Interviewer: The target is an IDEAL domain-containing protein from Bacillaceae: MKGMVMMNSSGWVRGYMSKSYSGEDFLIHVGTTIERQLKEWDEGYEVNIMKFRDYVFVVKKGDRYYEMKLAEKEVEMLKDKSPYSLDRRIWVELERQVIQFLEGYGNYVGRVL

The starting design is an 87-residue minibinder: RTVVERLMAAESPAVVIAVLMSVLRGVPKGEVVEALVEVFYEEEIKELLEMTEAQVEFSKGNKRKHRGYKRARDVLKRALKIARANS

A model of the two together, with the target as the first chain:
């Protein structure tokens, strides 16, 4: 079963979320989406989002861990900018630190990469 | 790699907590407690526990992550008790 058409439909839902969710809840949703996509490529991926002064996004790839920080203001700005701006910011950092991208499944990868 | 080695390789408190999230899915709590006591001093365990307590609250909207942070909190509490008894 291909879920690609349903993922296209979810673009409207993402727009609603970016307008309605807090920055914190929106980041959690984005992180969950990213973890799900990473696990489709390799089940050894995990994502943990923590909040201290700034948000800390920790990506596990096998036995290696990668950390990125996101300021609260940056999350709010990216959330307000467009539905997928926050996703793109995180994927740029993941590309730099962690991964060479593989063929993605569904429209999510096309919207953020 | 052993739990001890994975904890020693962690470059930040956030990564230590992420390591705990991972290892506690398969490694018995007692072994993780022993590793924490071996790698960290009391003050470091106290800091990790405080940070993890905050993450337990932060993660309430995600059942799987929330359970993971609660397990991490449990082993850190046990490790702190042991570290205090040894000092």
């Amino acid at each position: 079963m291909k879920g690609m058409v349903m993922m296209n439909s979810s673009g409207w839902v993402r727009g609603y979320m970016s307008k309605s969710y807090s920055g914190e809840d929106f980041l959690i949703h984005v992180g969950t989406t990213i973890e799900r996509q990473l696990k489709e490529w390799d089940e050894g991926y995990e994502v943990n989002i923590m909040k201290f002064r700034d948000y800390v996004f920790v990506v596990k790839k096998g036995d290696r861990y990668y950390e990125m920080k996101l300021a609260e203001k940056e999350v709010e700005m990216l959330k307000d900018k467009s539905p997928y701006s926050l996703d793109r910011r995180i994927w740029v950092e993941l590309e730099r630190q962690v991964i060479q991208f593989l063929e993605g499944y569904g429209n999510y990868v096309g919207r953020v990469l | 790699r052993t739990v001890v080695e994975r904890l020693m390789a962690a470059e930040s408190p956030a990564v230590v907590i992420a390591v705990l999230m991972s290892v506690l899915r398969g490694v018995p709590k007692g072994e993780v407690v022993e590793a924490l006591v071996e790698v960290f001093y009391e003050e470091e365990i106290k800091e990790l526990l405080e940070m993890t307590e905050a993450q337990v609250e932060f993660s309430k909207g995600n059942k799987r992550k929330h359970r993971g942070y609660k397990r991490a909190r449990d082993v850190l509490k046990r490790a702190l008790k042991i570290a205090r008894a040894n000092s």

How does it sit?

Designer: All structures and binding effects here are computed, not measured. The binder's second helix lies across the target's strands, touching Met50, Val58 and Tyr65. On its fourth helix, Phe58 nestles between the target's helical Glu24 and Ile28 and strand residues Ile49, Met50, Lys51 and Tyr55. Its fifth helix forms salt bridges with target Glu35. This is our first template, the best design so far, against which changes are judged.

Interviewer: What about isoleucine in place of both Val15 and Val19, on the binder's second helix?

Designer: That is predicted to be harmless, without improving on the template. Both positions still rest against target Tyr65, which seems to accept either branched hydrophobic side chain.

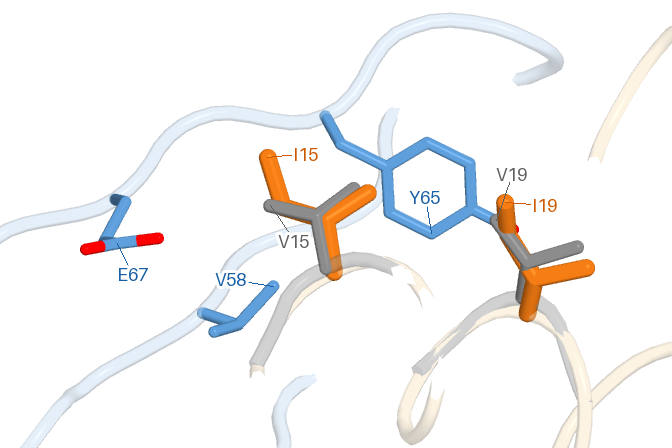
Isoleucine in place of Val15 and Val19, old side chains gray and new orange, with target Val58, Tyr65 and Glu67 in blue. Here and below, any dashes link polar atoms that lie close in one sampled model; the text counts only contacts that most of the models share.

Interviewer: And tryptophan in place of both Ser12 and Phe58?

Designer: A large predicted loss. In the template, the binder's loop residue Ser12 hydrogen-bonds to target Glu67. This design cannot be placed reliably, so no new contacts explain the result.

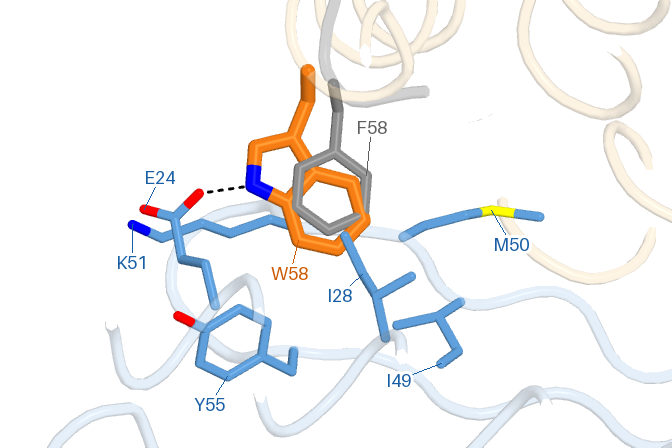
Tryptophan in place of Phe58, with target Glu24, Ile28 and Tyr55.

Interviewer: Lysine in place of Ala14, with tyrosine in place of Phe58?

Designer: The calculation strongly disfavors it. Binder Ala14, on the second helix, grazes a mostly hydrophobic patch around target Phe52. Lysine might fit poorly there, but the pose is too uncertain to blame either change.

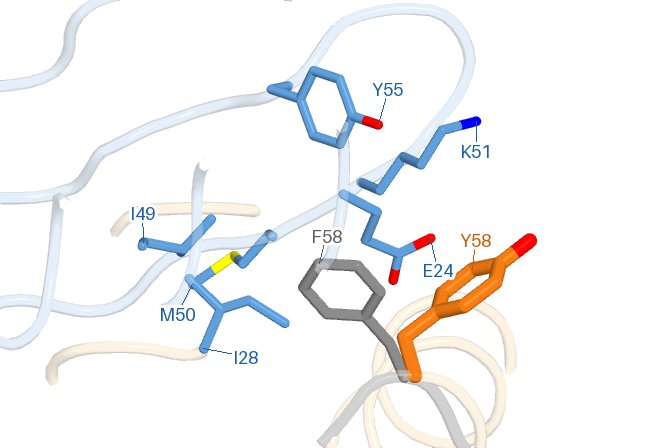
Tyrosine in place of Phe58, with target Ile28, Lys51 and Tyr55.

Interviewer: Aspartate in place of Pro13, and leucine in place of Ala54?

Designer: This scores above the template and replaces it, so both changes carry forward. On the fourth helix, Leu54 brushes target Lys51, where alanine had no stable contact. Neither residue at binder position 13 engages the target steadily. Aspartate often suits the start of a helix, but the contacts explain little of this gain.

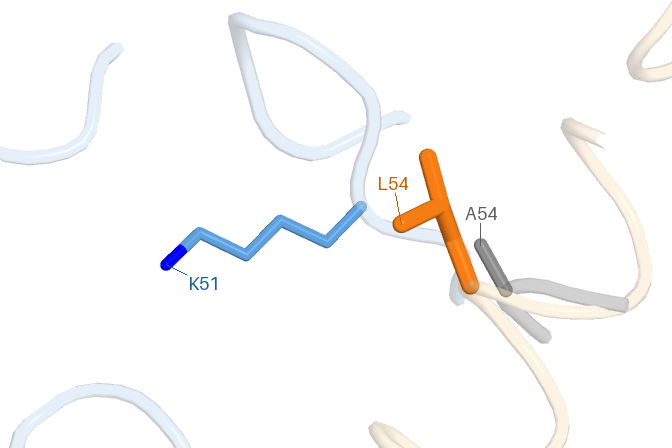
Leucine in place of Ala54, with target Lys51.

Interviewer: How about lysine in place of Arg1 and valine in place of Ala14?

Designer: It scores level with the template. Binder position 1 still skims target Asp63. Valine keeps target Phe52 and trades Val56 for Met50 and Glu67, while binder Ala18 loses target Val58. The packing seems merely redistributed.

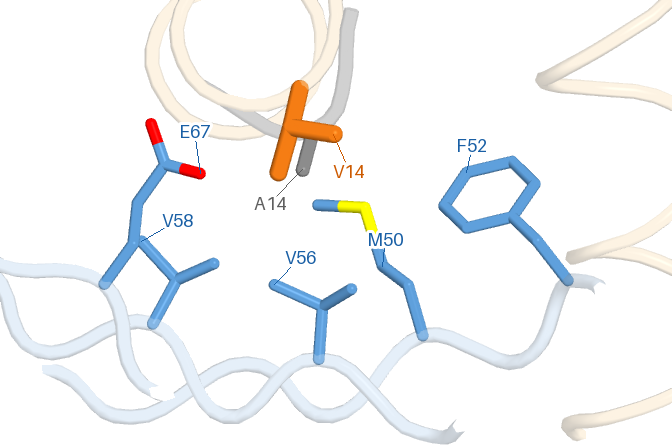
Valine in place of Ala14, with target Met50, Phe52, Val56 and Glu67.

Interviewer: Histidine in place of Arg25, plus glutamate in place of Gln55?

Designer: That is predicted to diminish binding sharply. On the binder's fourth helix, Glu55 preserves glutamine's packing and its hydrogen bond to the backbone of target Lys51. On the second, histidine, shorter and mostly neutral, loses arginine's salt bridge to target Glu46, which may be the cost.

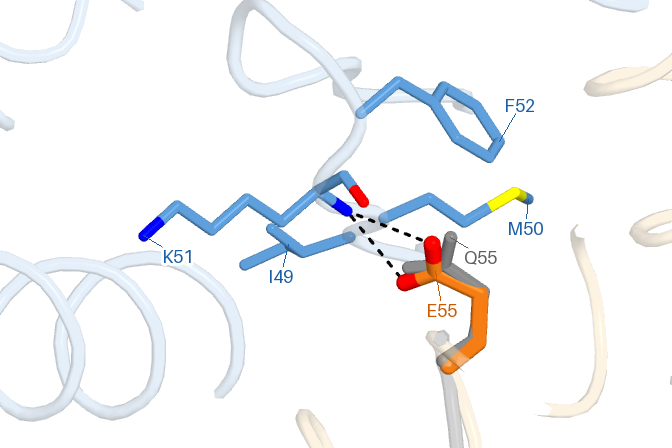
Glutamate in place of Gln55, with target Met50, Lys51 and Phe52.

Interviewer: Aspartate in place of Ser22, and arginine in place of Phe58?

Designer: A predicted loss. Binder Asp22 forms a salt bridge with target Lys60 but approaches the target's Glu46. Binder Arg58 likewise pairs with target Glu24 but approaches its Lys51, and sheds much of phenylalanine's packing. Each new attraction thus brings a probable repulsion.

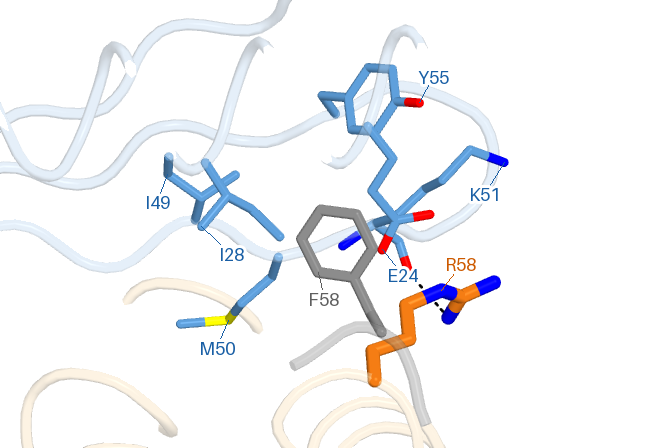
Arginine in place of Phe58, with target Glu24, Ile28 and Lys51.

Interviewer: What if arginine in place of Phe58 comes with methionine in place of Arg1?

Designer: It also scores below the template. Binder Met1 settles against target Asp63, but the new arginine again gives up target Ile28, Ile49, Met50 and Tyr55. Its salt bridge looks like poor compensation for that hydrophobic contact.

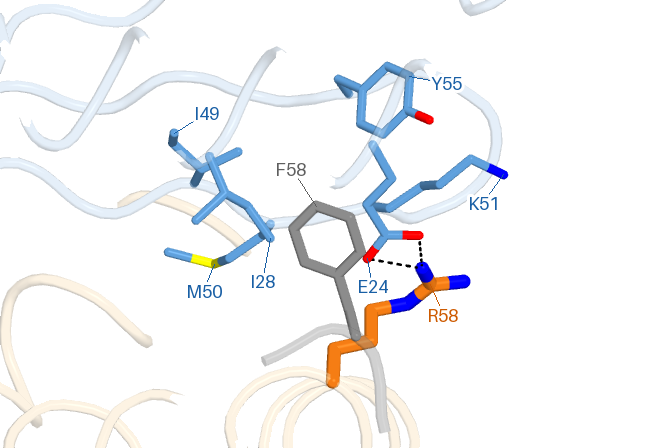
Arginine in place of Phe58, with target Ile49, Met50 and Tyr55.

Interviewer: Tryptophan in place of Ile17, with threonine in place of Met21?

Designer: The pair is heavily disfavored by the calculation. In the template, these second-helix residues lie against target Met50 and Asn48, respectively. No trustworthy pose emerges, leaving the cause open.

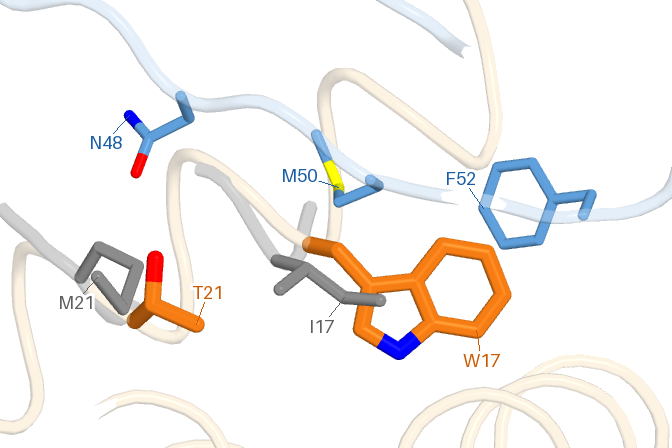
Tryptophan in place of Ile17 and threonine in place of Met21, with target Asn48, Met50 and Phe52.

Interviewer: Tyrosine in place of Arg1, and asparagine in place of Phe58?

Designer: That is predicted to be very harmful. Tyrosine leans on target Asp63, and asparagine hydrogen-bonds to the backbone of target Lys51, but all of phenylalanine's packing disappears. A small polar side chain presumably leaves that pocket underfilled.

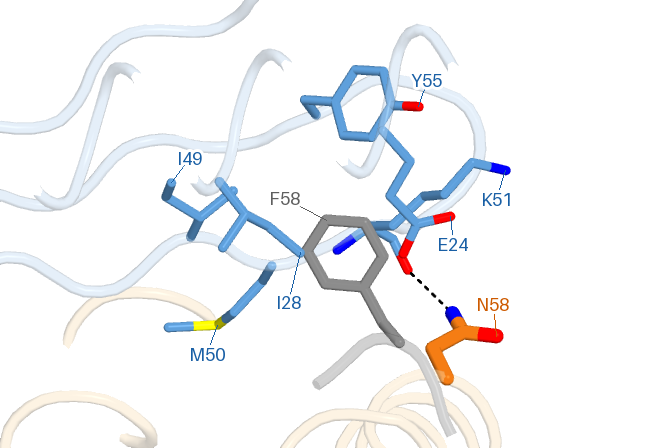
Asparagine in place of Phe58, with target Ile28, Met50 and Lys51.

Interviewer: What about valine in place of Ile17 and tryptophan in place of Phe58?

Designer: It scores far below the template. Valine still reaches target Met50. Tryptophan keeps target Glu24, Lys51 and Tyr55 but misses Ile28, Ile49 and Met50, suggesting that the larger ring cannot seat as deeply. Binder Tyr69, on the fifth helix, also loses its hydrogen bond to the backbone of target Ile49.

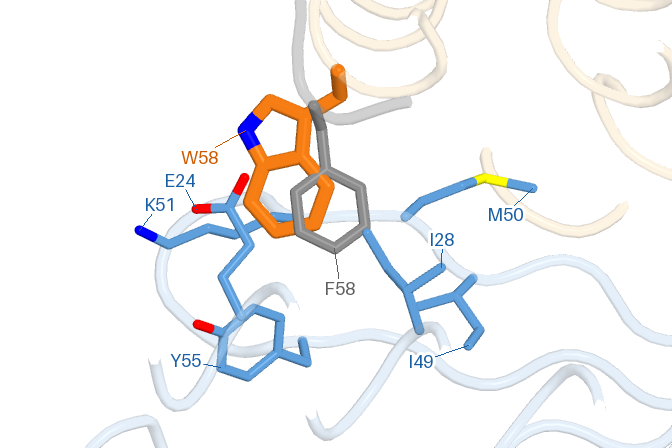
Tryptophan in place of Phe58, with target Glu24, Lys51 and Tyr55.

Interviewer: Tyrosine in place of Phe58, plus histidine in place of Arg64?

Designer: The calculation disfavors it. Tyrosine retains only target Lys51, perhaps because its hydroxyl is costly to bury. On the fifth helix, histidine drops the salt bridge to target Glu35, so either change could contribute.

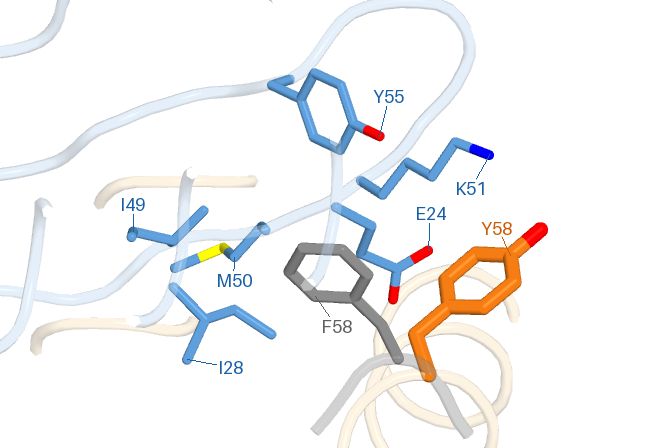
Tyrosine in place of Phe58, with target Ile28, Ile49 and Lys51.

Interviewer: Glutamine in place of Met51, with glutamate in place of Gln55?

Designer: Predicted binding is essentially unchanged. Binder Gln51 keeps methionine's contact with target Phe52, and both new residues hydrogen-bond to the backbone of target Lys51. Glutamate being tolerated here points toward binder His25 as the earlier problem, though neither appears alone.

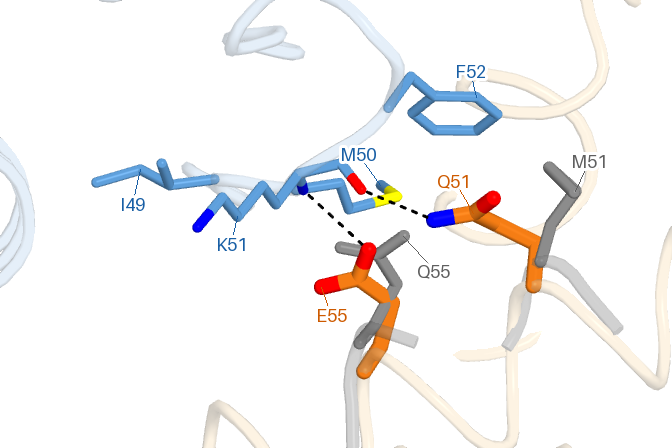
Glutamine in place of Met51 and glutamate in place of Gln55, with target Met50, Lys51 and Phe52.

Interviewer: Lysine in place of Arg6, and proline in place of Ser22?

Designer: This is predicted to diminish binding. On the first helix, arginine hydrogen-bonds to target Tyr65 near target Lys60, whereas lysine only grazes target Asp63. Proline keeps serine's contact with that Lys60 but may distort the second helix, where neighboring Met21 loses target Asn48.

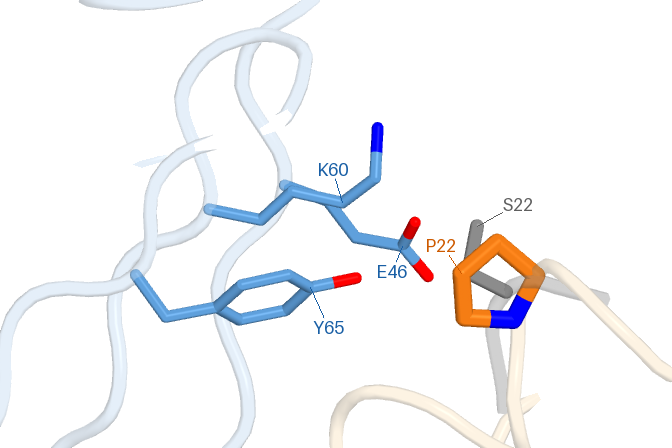
Proline in place of Ser22, with target Glu46, Lys60 and Tyr65.

Interviewer: Glutamine in place of Ala18, with asparagine in place of Met21?

Designer: The calculation finds little difference. Binder Asn21 lets go of target Asn48, while binder Gln18 hydrogen-bonds to it and keeps alanine's packing on target Val58 and Tyr65. One change may offset the other.

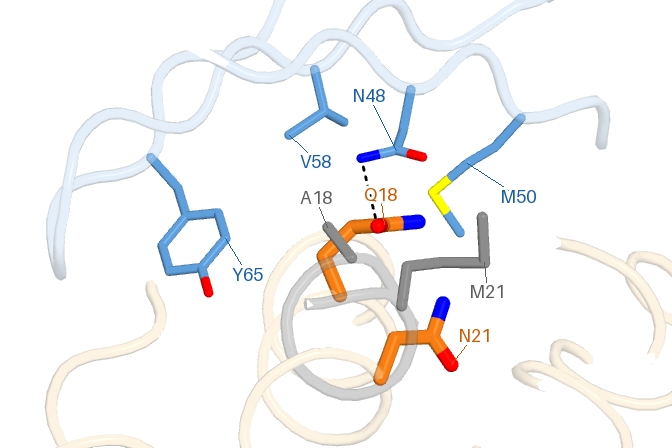
Glutamine in place of Ala18 and asparagine in place of Met21, with target Asn48, Val58 and Tyr65.

Interviewer: Lysine in place of Arg25, and proline in place of Phe58?

Designer: The predicted loss is large. Lysine preserves the salt bridge to target Glu46, but proline scarcely reaches target Ile28. It probably both empties the pocket and disturbs the fourth helix, where binder Gln55 loses its hydrogen bond to the target backbone.

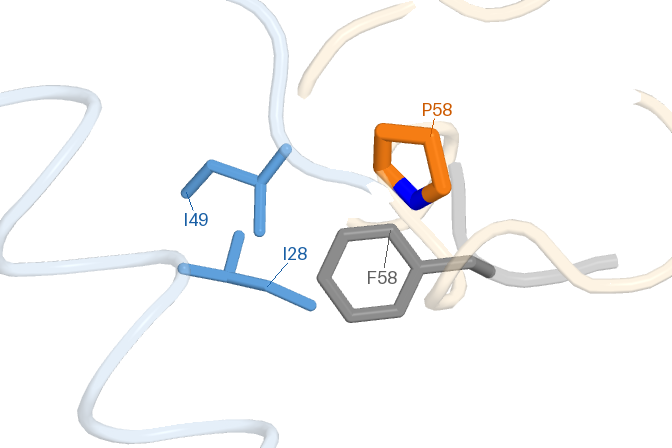
Proline in place of Phe58, with the old binder laid onto the new pose and target Ile28 and Ile49 shown.

Interviewer: Methionine in place of Arg1, with lysine in place of Arg6?

Designer: That is predicted to boost binding, and it becomes the template. Binder Met1 has no lasting target contact, and Lys6 only skims target Asp63. Arginine's hydrogen bond to target Tyr65 goes, but so does its closeness to the positive target Lys60, so reduced repulsion may help. Neither change is isolated, and each appears in an earlier loss, plausibly outweighed by its partner there.

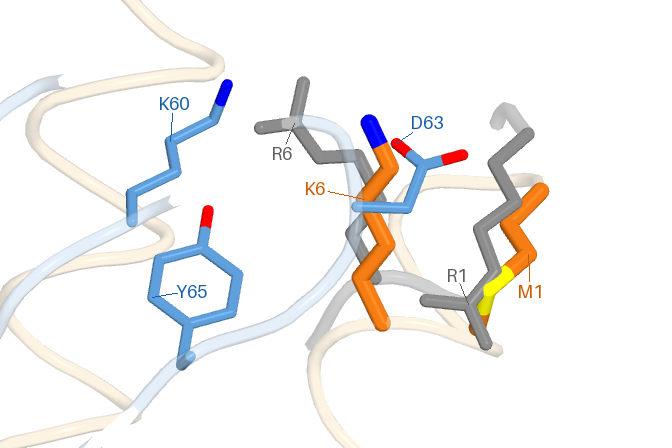
Methionine in place of Arg1 and lysine in place of Arg6, with target Lys60, Asp63 and Tyr65.

Interviewer: Which design is best overall?

Designer: That one, carrying Met1, Lys6, Asp13 and Leu54. It scores far above the start, with a confidently predicted interface: MTVVEKLMAAESDAVVIAVLMSVLRGVPKGEVVEALVEVFYEEEIKELLEMTELQVEFSKGNKRKHRGYKRARDVLKRALKIARANS

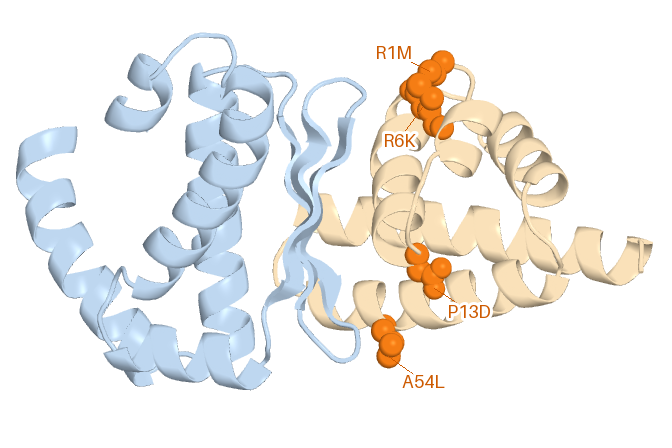
The final complex, target pale blue and binder pale orange, with side chains that differ from the start as orange spheres.

Interviewer: So what does this target want from a binder?

Designer: The predictions favor phenylalanine at binder position 58, between the target's helix and strands. Every design replacing it scores lower, even with another aromatic, although each carries a second change.

They also favor a compact hydrophobic face, Ala14, Val15, Ile17, Ala18 and Val19 on the binder, over the target's strands. Around it, the best design keeps a positive side chain at position 25 for target Glu46, Lys65 for target Glu35, and hydrogen bonds from binder Gln55 and Tyr69 to the target backbone.

The predicted gains come at the margins, with that core intact. The calculations argue against prolines within the contacting helices, histidine in place of salt-bridging arginines, and new charges that land beside like charges.